Side-chain edits in a minibinder against a Barstar family protein

The target is a Barstar family protein from Mycobacteriales, possibly a single domain of it: MSALRARLQDTGYVVRDVRAAKMTTVAGVFDEFAAALQFPFYFGENKDAFDECLADLDDFVGLAFGYVVMVRDAELLLAAEPQQRVWFFDAMDCAARVWAARPTPIAFRVVLQGVPARIRQGFSGEDLPTLRLPS

The starting binder is: SLPVKFQVQMPKGIPPSIPDVILYLFKLIDIVEEIAEKKNLSDDEIKKLVKEFVEVNSEVVKKIFGPFGITSDDVIDIIIKIVLEDKRKKQ

A model of the two together, with the target as the first chain:
């Protein structure tokens, strides 16, 4: 895992970890992202402000080849408010579209760690490629 | 096969880009290197592992690398080269 981070960073990625155990509610998502992505002190801690900050990452963590948010223990993400998972992934898609629309497109991606294949509730990754280990 | 260790959330309606190719390539290498180190695999065992790993994940490889004309054989060759080079540097 540390080698992956180093390779991404050497390529020009900004890589930040967020802990789903701290993000079981929307309020927890705001706090964890604000800390990890260095949102400004005036961040209003609402969904509109969240979207706005995700579009301004170059002001906070610098311009990058890509931004990667690694979600640890992802099965816990919004576990206290599972209906909000649709909102979360829509917000991630919105951020990805904003960065892709730049004259020189920049990747914004969320990497979920620890989601078992059988847990599908509210996760919009059903079309996402899955990795399997050989037997 | 074992469950997914990680999953990249790809946005709807945005095709894979070069950053995605690089992200997935580095993750594939990371997984292979982890297994090879833990099991103290020989060079030949690493080559076999990489071939099996890419084959098991052929749908991911096609989806991410295919739009850029990068075949499964290309991915296998690249991973083997990097993993063996990294192994030599550790000695």
């Amino acid at each position: 895992m540390s080698a992956l981070r180093a390779r991404l960073q050497d390529t020009g990625y900004v890589v930040r970890d967020v802990r789903a155990a701290k993000m079981t509610t929307v309020a927890g998502v705001f706090d964890e992202f604000a800390a990890a992505l260095q949102f400004p002190f005036y961040f209003g801690e609402n969904k509109d402000a969240f979207d706005e900050c995700l579009a301004d990452l170059d002001d906070f963590v610098g311009l990058a080849f890509g931004y990667v948010v690694m979600v640890r223990d992802a099965e816990l993400l919004l576990a206290a408010e599972p209906q909000q998972r649709v909102w979360f992934f829509d917000a991630m898609d919105c951020a990805a579209r904003v960065w892709a629309a730049r004259p020189t497109p920049i990747a914004f991606r969320v990497v979920l760690q620890g989601v078992p294949a059988r847990i599908r509730q509210g996760f919009s990754g059903e079309d996402l490629p899955t990795l399997r280990l050989p037997s | 096969s074992l469950p997914v260790k990680f999953q990249v959330q790809m946005p709807k309606g945005i095709p894979p880009s070069i950053p995605d190719v690089i992200l997935y390539l580095f993750k594939l290498i990371d997984i292979v290197e982890e297994i090879a180190e833990k099991k103290n695999l020989s060079d030949d065992e690493i080559k076999k592992l990489v071939k099996e790993f890419v084959e098991v994940n052929s749908e991911v490889v096609k989806k991410i690398f295919g739009p850029f004309g990068i075949t499964s054989d290309d991915v296998i060759d690249i991973i083997i080269k990097i993993v063996l080079e990294d192994k030599r540097k550790k000695q």

All structures and binding effects described here are predicted by computation, and none is measured.

The first design is D20W/K63I. Binder D20 forms a salt bridge with target R109, while binder K63 lies against target P129 and hydrogen-bonds to the backbone of D127. The variant's predicted grip is far looser than before. It has no reliable pose, but both edits replace a charged group with a hydrophobic one, which probably leaves polar partners unsatisfied.

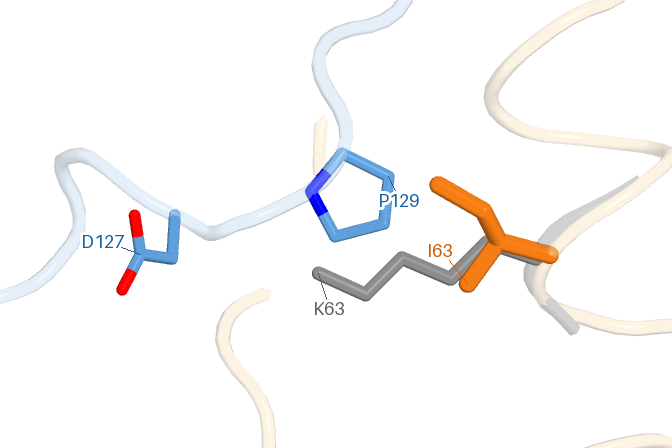
K63I laid onto the earlier pose near target D127 and P129, with the old side chain gray, the new one orange and target residues blue. The close-ups each come from a single predicted structure, whose polar contacts are dashed; some don't hold up in repeat predictions, and the text doesn't count them.

L23V/F26L alters the binder's first helix, where L23 touches target L8 and R109, and F26 touches target R7 and L8. Predicted binding falls far behind that of the working design, still the starting sequence. The complex cannot be placed with confidence; plausibly, the smaller side chains leave target L8 poorly covered.

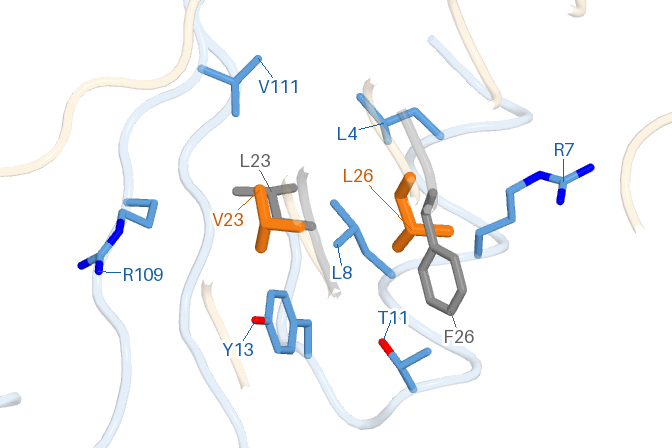
L23V/F26L near target R7, L8 and R109.

In F6R/P11A, the original phenylalanine rests on target V111 and the proline on target A96 and R109. Computed binding deteriorates sharply, and no dependable pose emerges. Arginine would bring charge to a nonpolar contact and alanine would make the loop more flexible, so either could be responsible.

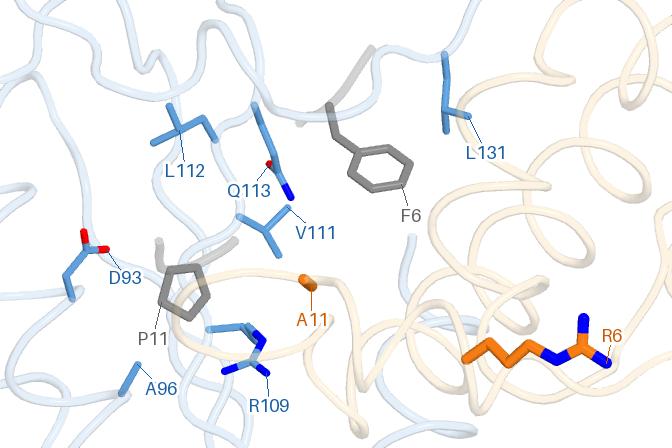
F6R/P11A laid onto the earlier pose near target A96, R109 and V111.

Q7R/V8A falls in the binder's strand, where Q7 pairs backbone to backbone with target L112 and V8 touches target R109. The modelled grip is much looser, and the pose is uncertain. Alanine favors strands less than valine does and offers less surface, which may undermine the pairing, though the arginine could also contribute.

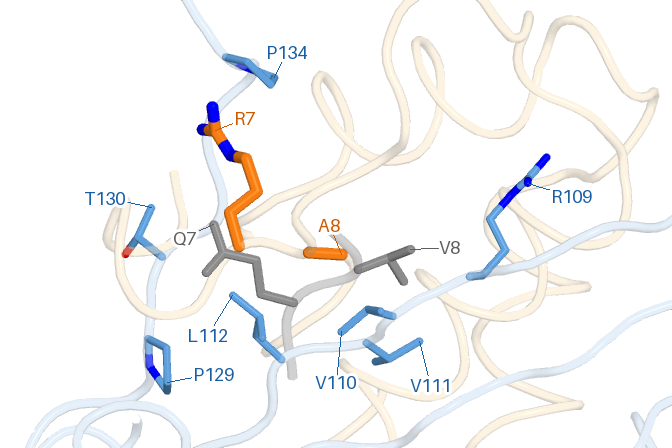
Q7R/V8A near target R109, V111 and L112.

L2Y/F6L/E33A changes the residues that meet target L133, V111 and R7, respectively, the last through a salt bridge. Binding is predicted to trail that of the working design. With no trustworthy pose, the cause is open, although alanine cannot keep the bridge and leucine offers less surface than phenylalanine.

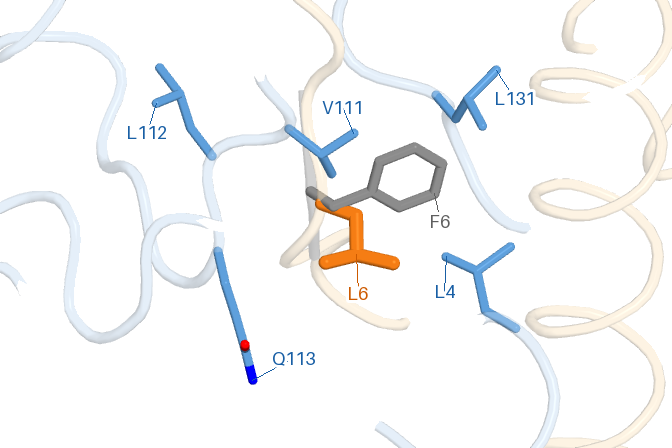
F6L near target L4 and V111.

Q9I/D20Y replaces a glutamine that sits among target F89, V110, L112 and L128, along with the aspartate paired with target R109. Predicted binding deteriorates. The pose is again unreliable; tyrosine, like tryptophan earlier, gives up the negative charge facing the arginine, which may account for the loss.

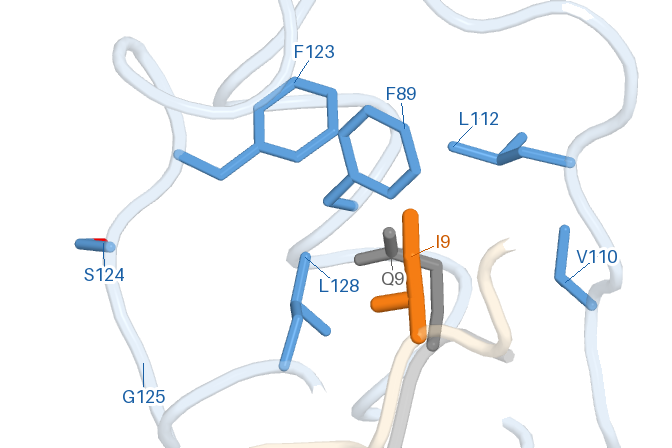
Q9I near target F89, V110, L112 and L128.

The next design is S1Q/V8N/K12E. Binder S1 hydrogen-bonds to the backbone of target L133, V8 touches target R109, and the backbone of K12 bonds to target R97. The computed grip is far looser, with no well-defined pose. Asparagine is a poor strand former, and glutamate reverses a charge near target D90 and D93, so there is more than one likely cause.

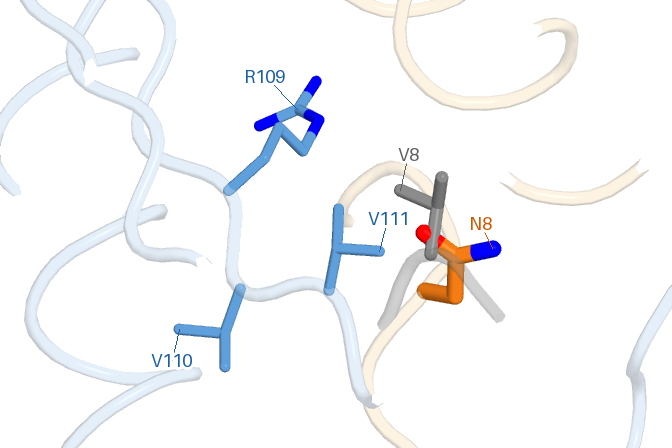
V8N near target R109, V110 and V111.

L23Y/D86E enlarges both the leucine against target L8 and R109 and the aspartate that forms a salt bridge with target R7. Predicted binding lags far behind that of the working design, and the placement is uncertain. Together with the valine variant, this suggests that binder position 23 is sensitive to size, though neither substitution is tested alone.

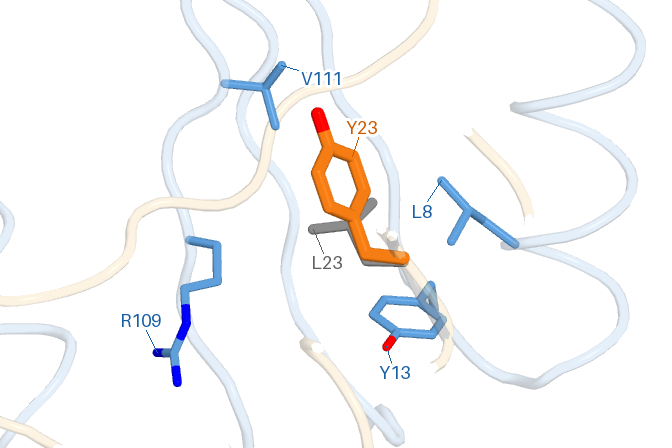
L23Y laid onto the earlier pose near target L8, Y13 and R109.

Q9I/V60T revisits the glutamine among target F89, V110, L112 and L128, and changes a valine touching target P129 and L131. Predicted binding improves, and this becomes the working design. Binder I9 keeps the same neighbors and the backbone hydrogen bond to target V110, whereas T60 only grazes target T130 and L131. Isoleucine in a hydrophobic pocket is the likelier source of the gain, which also points to D20Y as the liability in Q9I/D20Y.

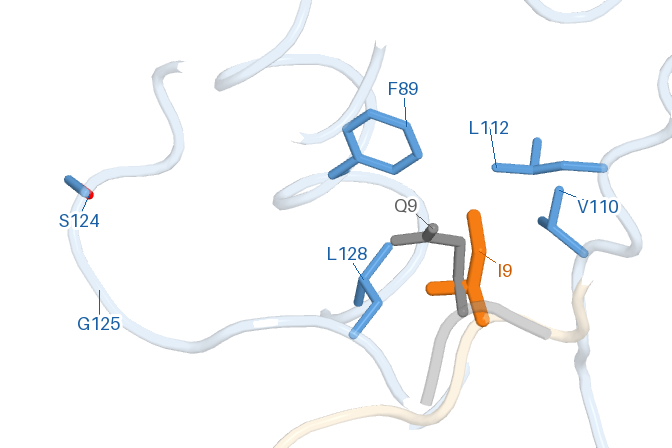
Q9I in the pocket of target F89, V110, L112 and L128.

I14K/T60F changes that lightly engaged threonine and an isoleucine lying against target R97 and A100. The modelled grip is far tighter, and both edits are carried forward. Binder F60 spreads across target L128, P129 and L131, and the binder's N terminus gains hydrogen bonds to target R132 and L133. K14 puts a positive charge near target R97, which should be unfavorable, so the aromatic ring probably supplies the benefit.

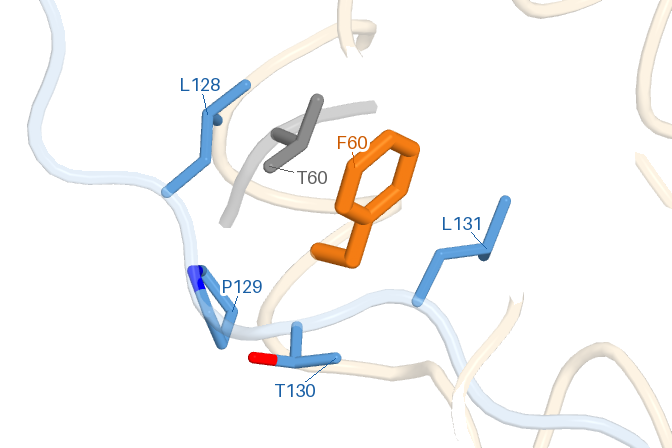
T60F beside target L128, P129, T130 and L131.

V8I/E34S combines an edit at the valine touching target R109 with one at a glutamate that has no persistent target contact. Computed binding trails that of the working design. Binder I8 still touches target R109 and adds a backbone hydrogen bond to S124, while S34 remains unengaged. Elsewhere, binder F6 loses target L4 and binder I35 loses target P134, but the contacts do not clearly explain the decline.

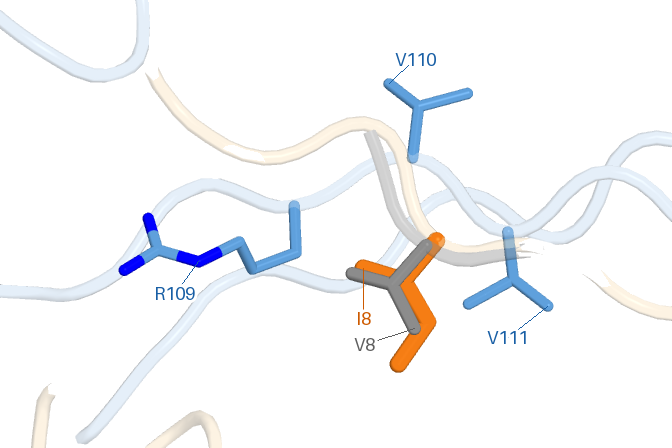
V8I near target R109, V110 and V111.

V8I/K12S pairs the same strand edit with replacement of a lysine that touches target S124 and bonds through its backbone to target D93 and R97. Predicted binding deteriorates greatly. Binder I8 stays against target R109, and S12 retains only the bond to target D93. Since the loss exceeds that of V8I/E34S, the lysine probably matters, perhaps because its charge suits the nearby target aspartates.

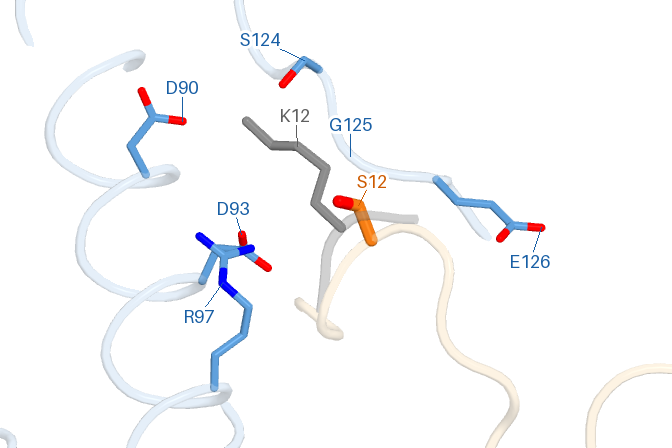
K12S near target D90, D93, R97 and S124.

In L2N/Q7I/P19Q, the original L2 and Q7 make backbone pairings with target L133 and L112, and P19 touches target A107. The predicted grip is tighter, making this the working design. Both pairings persist, and binder I7 adds nonpolar contact with target P116 and L128. Binder Q19 lies against target Y13, F65 and A107, bonding through its backbone to Y13 and through its side chain to the backbone of F65. Either set of new contacts could explain the gain.

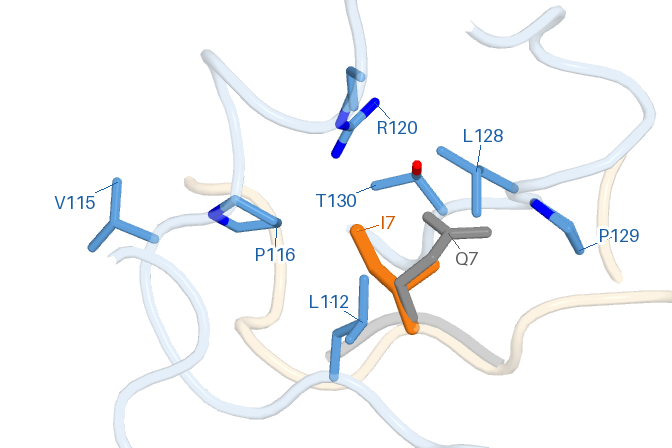
Q7I near target L112, P116 and L128.

P11D/F60L replaces the proline on target A96 and R109 and the ring on target P129, T130 and L131. Modelled binding falls well short of that of the working design. Binder D11 scarcely reaches target R109, L60 loses target T130, and the binder's N terminus loses hydrogen bonds to target L131, R132 and L133. Any attraction between the aspartate and arginine seems too little to offset the lost packing.

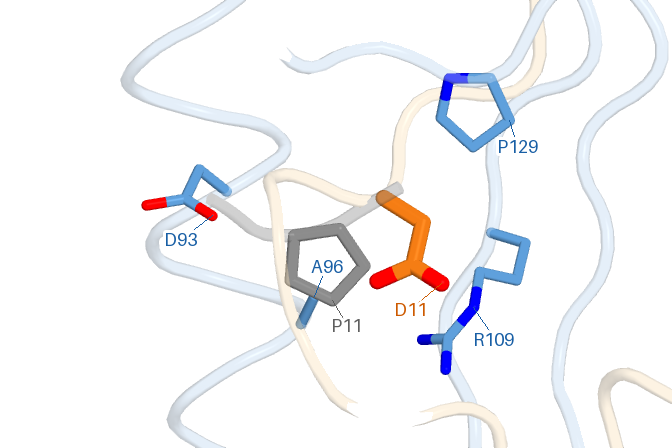
P11D near target D93, A96 and R109.

V8F/F26Y enlarges the valine at target R109 and adds a hydroxyl to the ring against target R7 and L8. Computed binding deteriorates. Binder Y26 keeps those neighbors, but F8 moves to target V111, P129 and L131 and forms a backbone bond with P129. Binder K5 now pairs with target V115, and the N-terminal bonds to target L131, R132 and L133 disappear, suggesting that the larger ring shifts the strand.

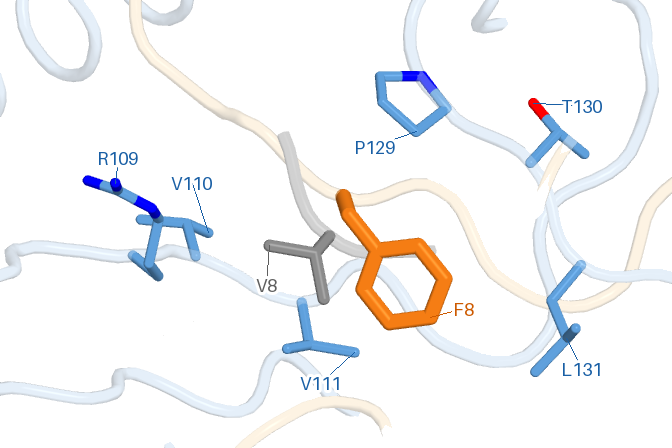
V8F near target R109, V111, P129 and L131.

Q19K/E33R changes the glutamine engaged with target Y13, F65 and A107 and the glutamate bridged to target R7. The predicted grip is much looser. Binder K19 keeps most of the glutamine's contacts and adds a bond to the backbone of target P105, whereas R33 merely brushes target A3. The N-terminal bonds are again lost. Reversing the charge opposite target R7 is the more likely cause.

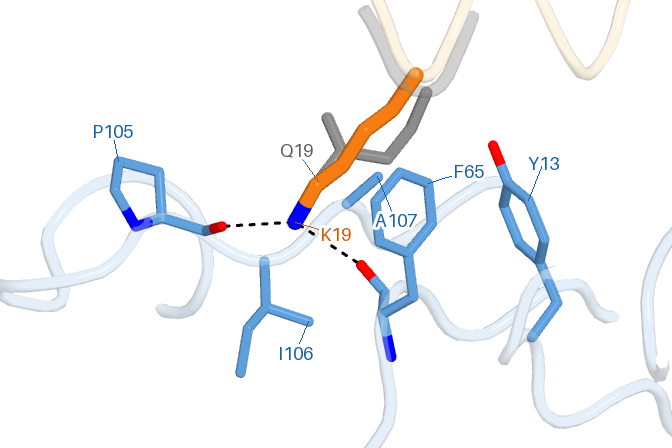
Q19K near target Y13, F65, P105 and A107.

S1Y/I18F/Y24L alters a serine hydrogen-bonded to target R132 and L133, an isoleucine in slight contact with target F65, and a tyrosine resting on target L131. Binding is predicted to trail that of the working design by a wide margin. Binder Y1 lies along target R132, L133 and P134 without the hydrogen bonds, F18 remains peripheral, and L24 has no lasting contact. Binder V4 also leaves target L131 to L133, so a disturbed hold on the target's C-terminal tail probably contributes.

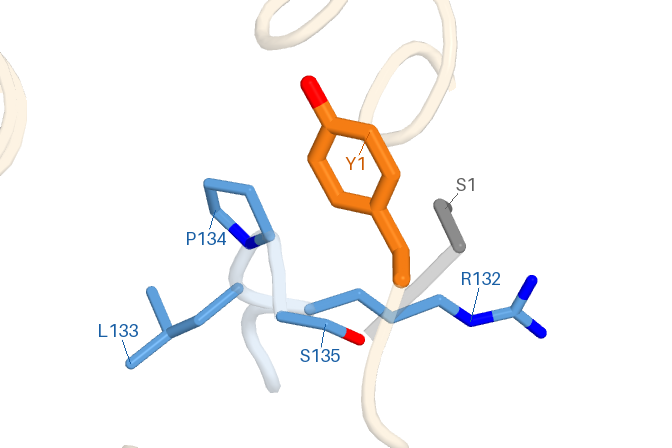
S1Y near target R132, L133 and P134.

The best design overall carries L2N/Q7I/Q9I/I14K/P19Q/V60F. It is predicted to bind far better than the start, and its interface is modelled with confidence. Its sequence is: SNPVKFIVIMPKGKPPSIQDVILYLFKLIDIVEEIAEKKNLSDDEIKKLVKEFVEVNSEFVKKIFGPFGITSDDVIDIIIKIVLEDKRKKQ

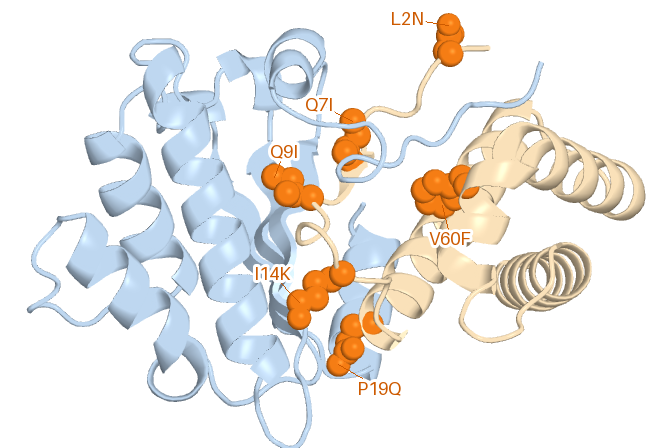
The final complex, with the target pale blue, the binder pale orange and the side chains that differ from the start as orange spheres.

The predictions favor a binder strand that pairs with target V110 and L112 and presents nonpolar side chains: phenylalanine at position 6, a compact valine at 8, and isoleucines at 7 and 9 near target L128. Along the target's tail, they favor an aromatic ring at binder position 60 over P129 to L131, tyrosine at 24, and a small polar residue at 1, with the N terminus hydrogen-bonded to L131 through L133. Binder L23 and F26 cover target L8, while Q19 supplies hydrogen bonds at Y13 and F65.

The favored designs also keep acidic residues opposite the target's arginines, with binder D20 at R109 and binder E33 and D86 at R7. They retain binder P11 against target A96, and binder K12, which in the final model forms a salt bridge with target D90. The changes to avoid appear to be removing or reversing these charges, resizing binder positions 8 and 23, and shrinking the aromatic contacts. Because every design combines edits, these preferences for single positions remain inferences.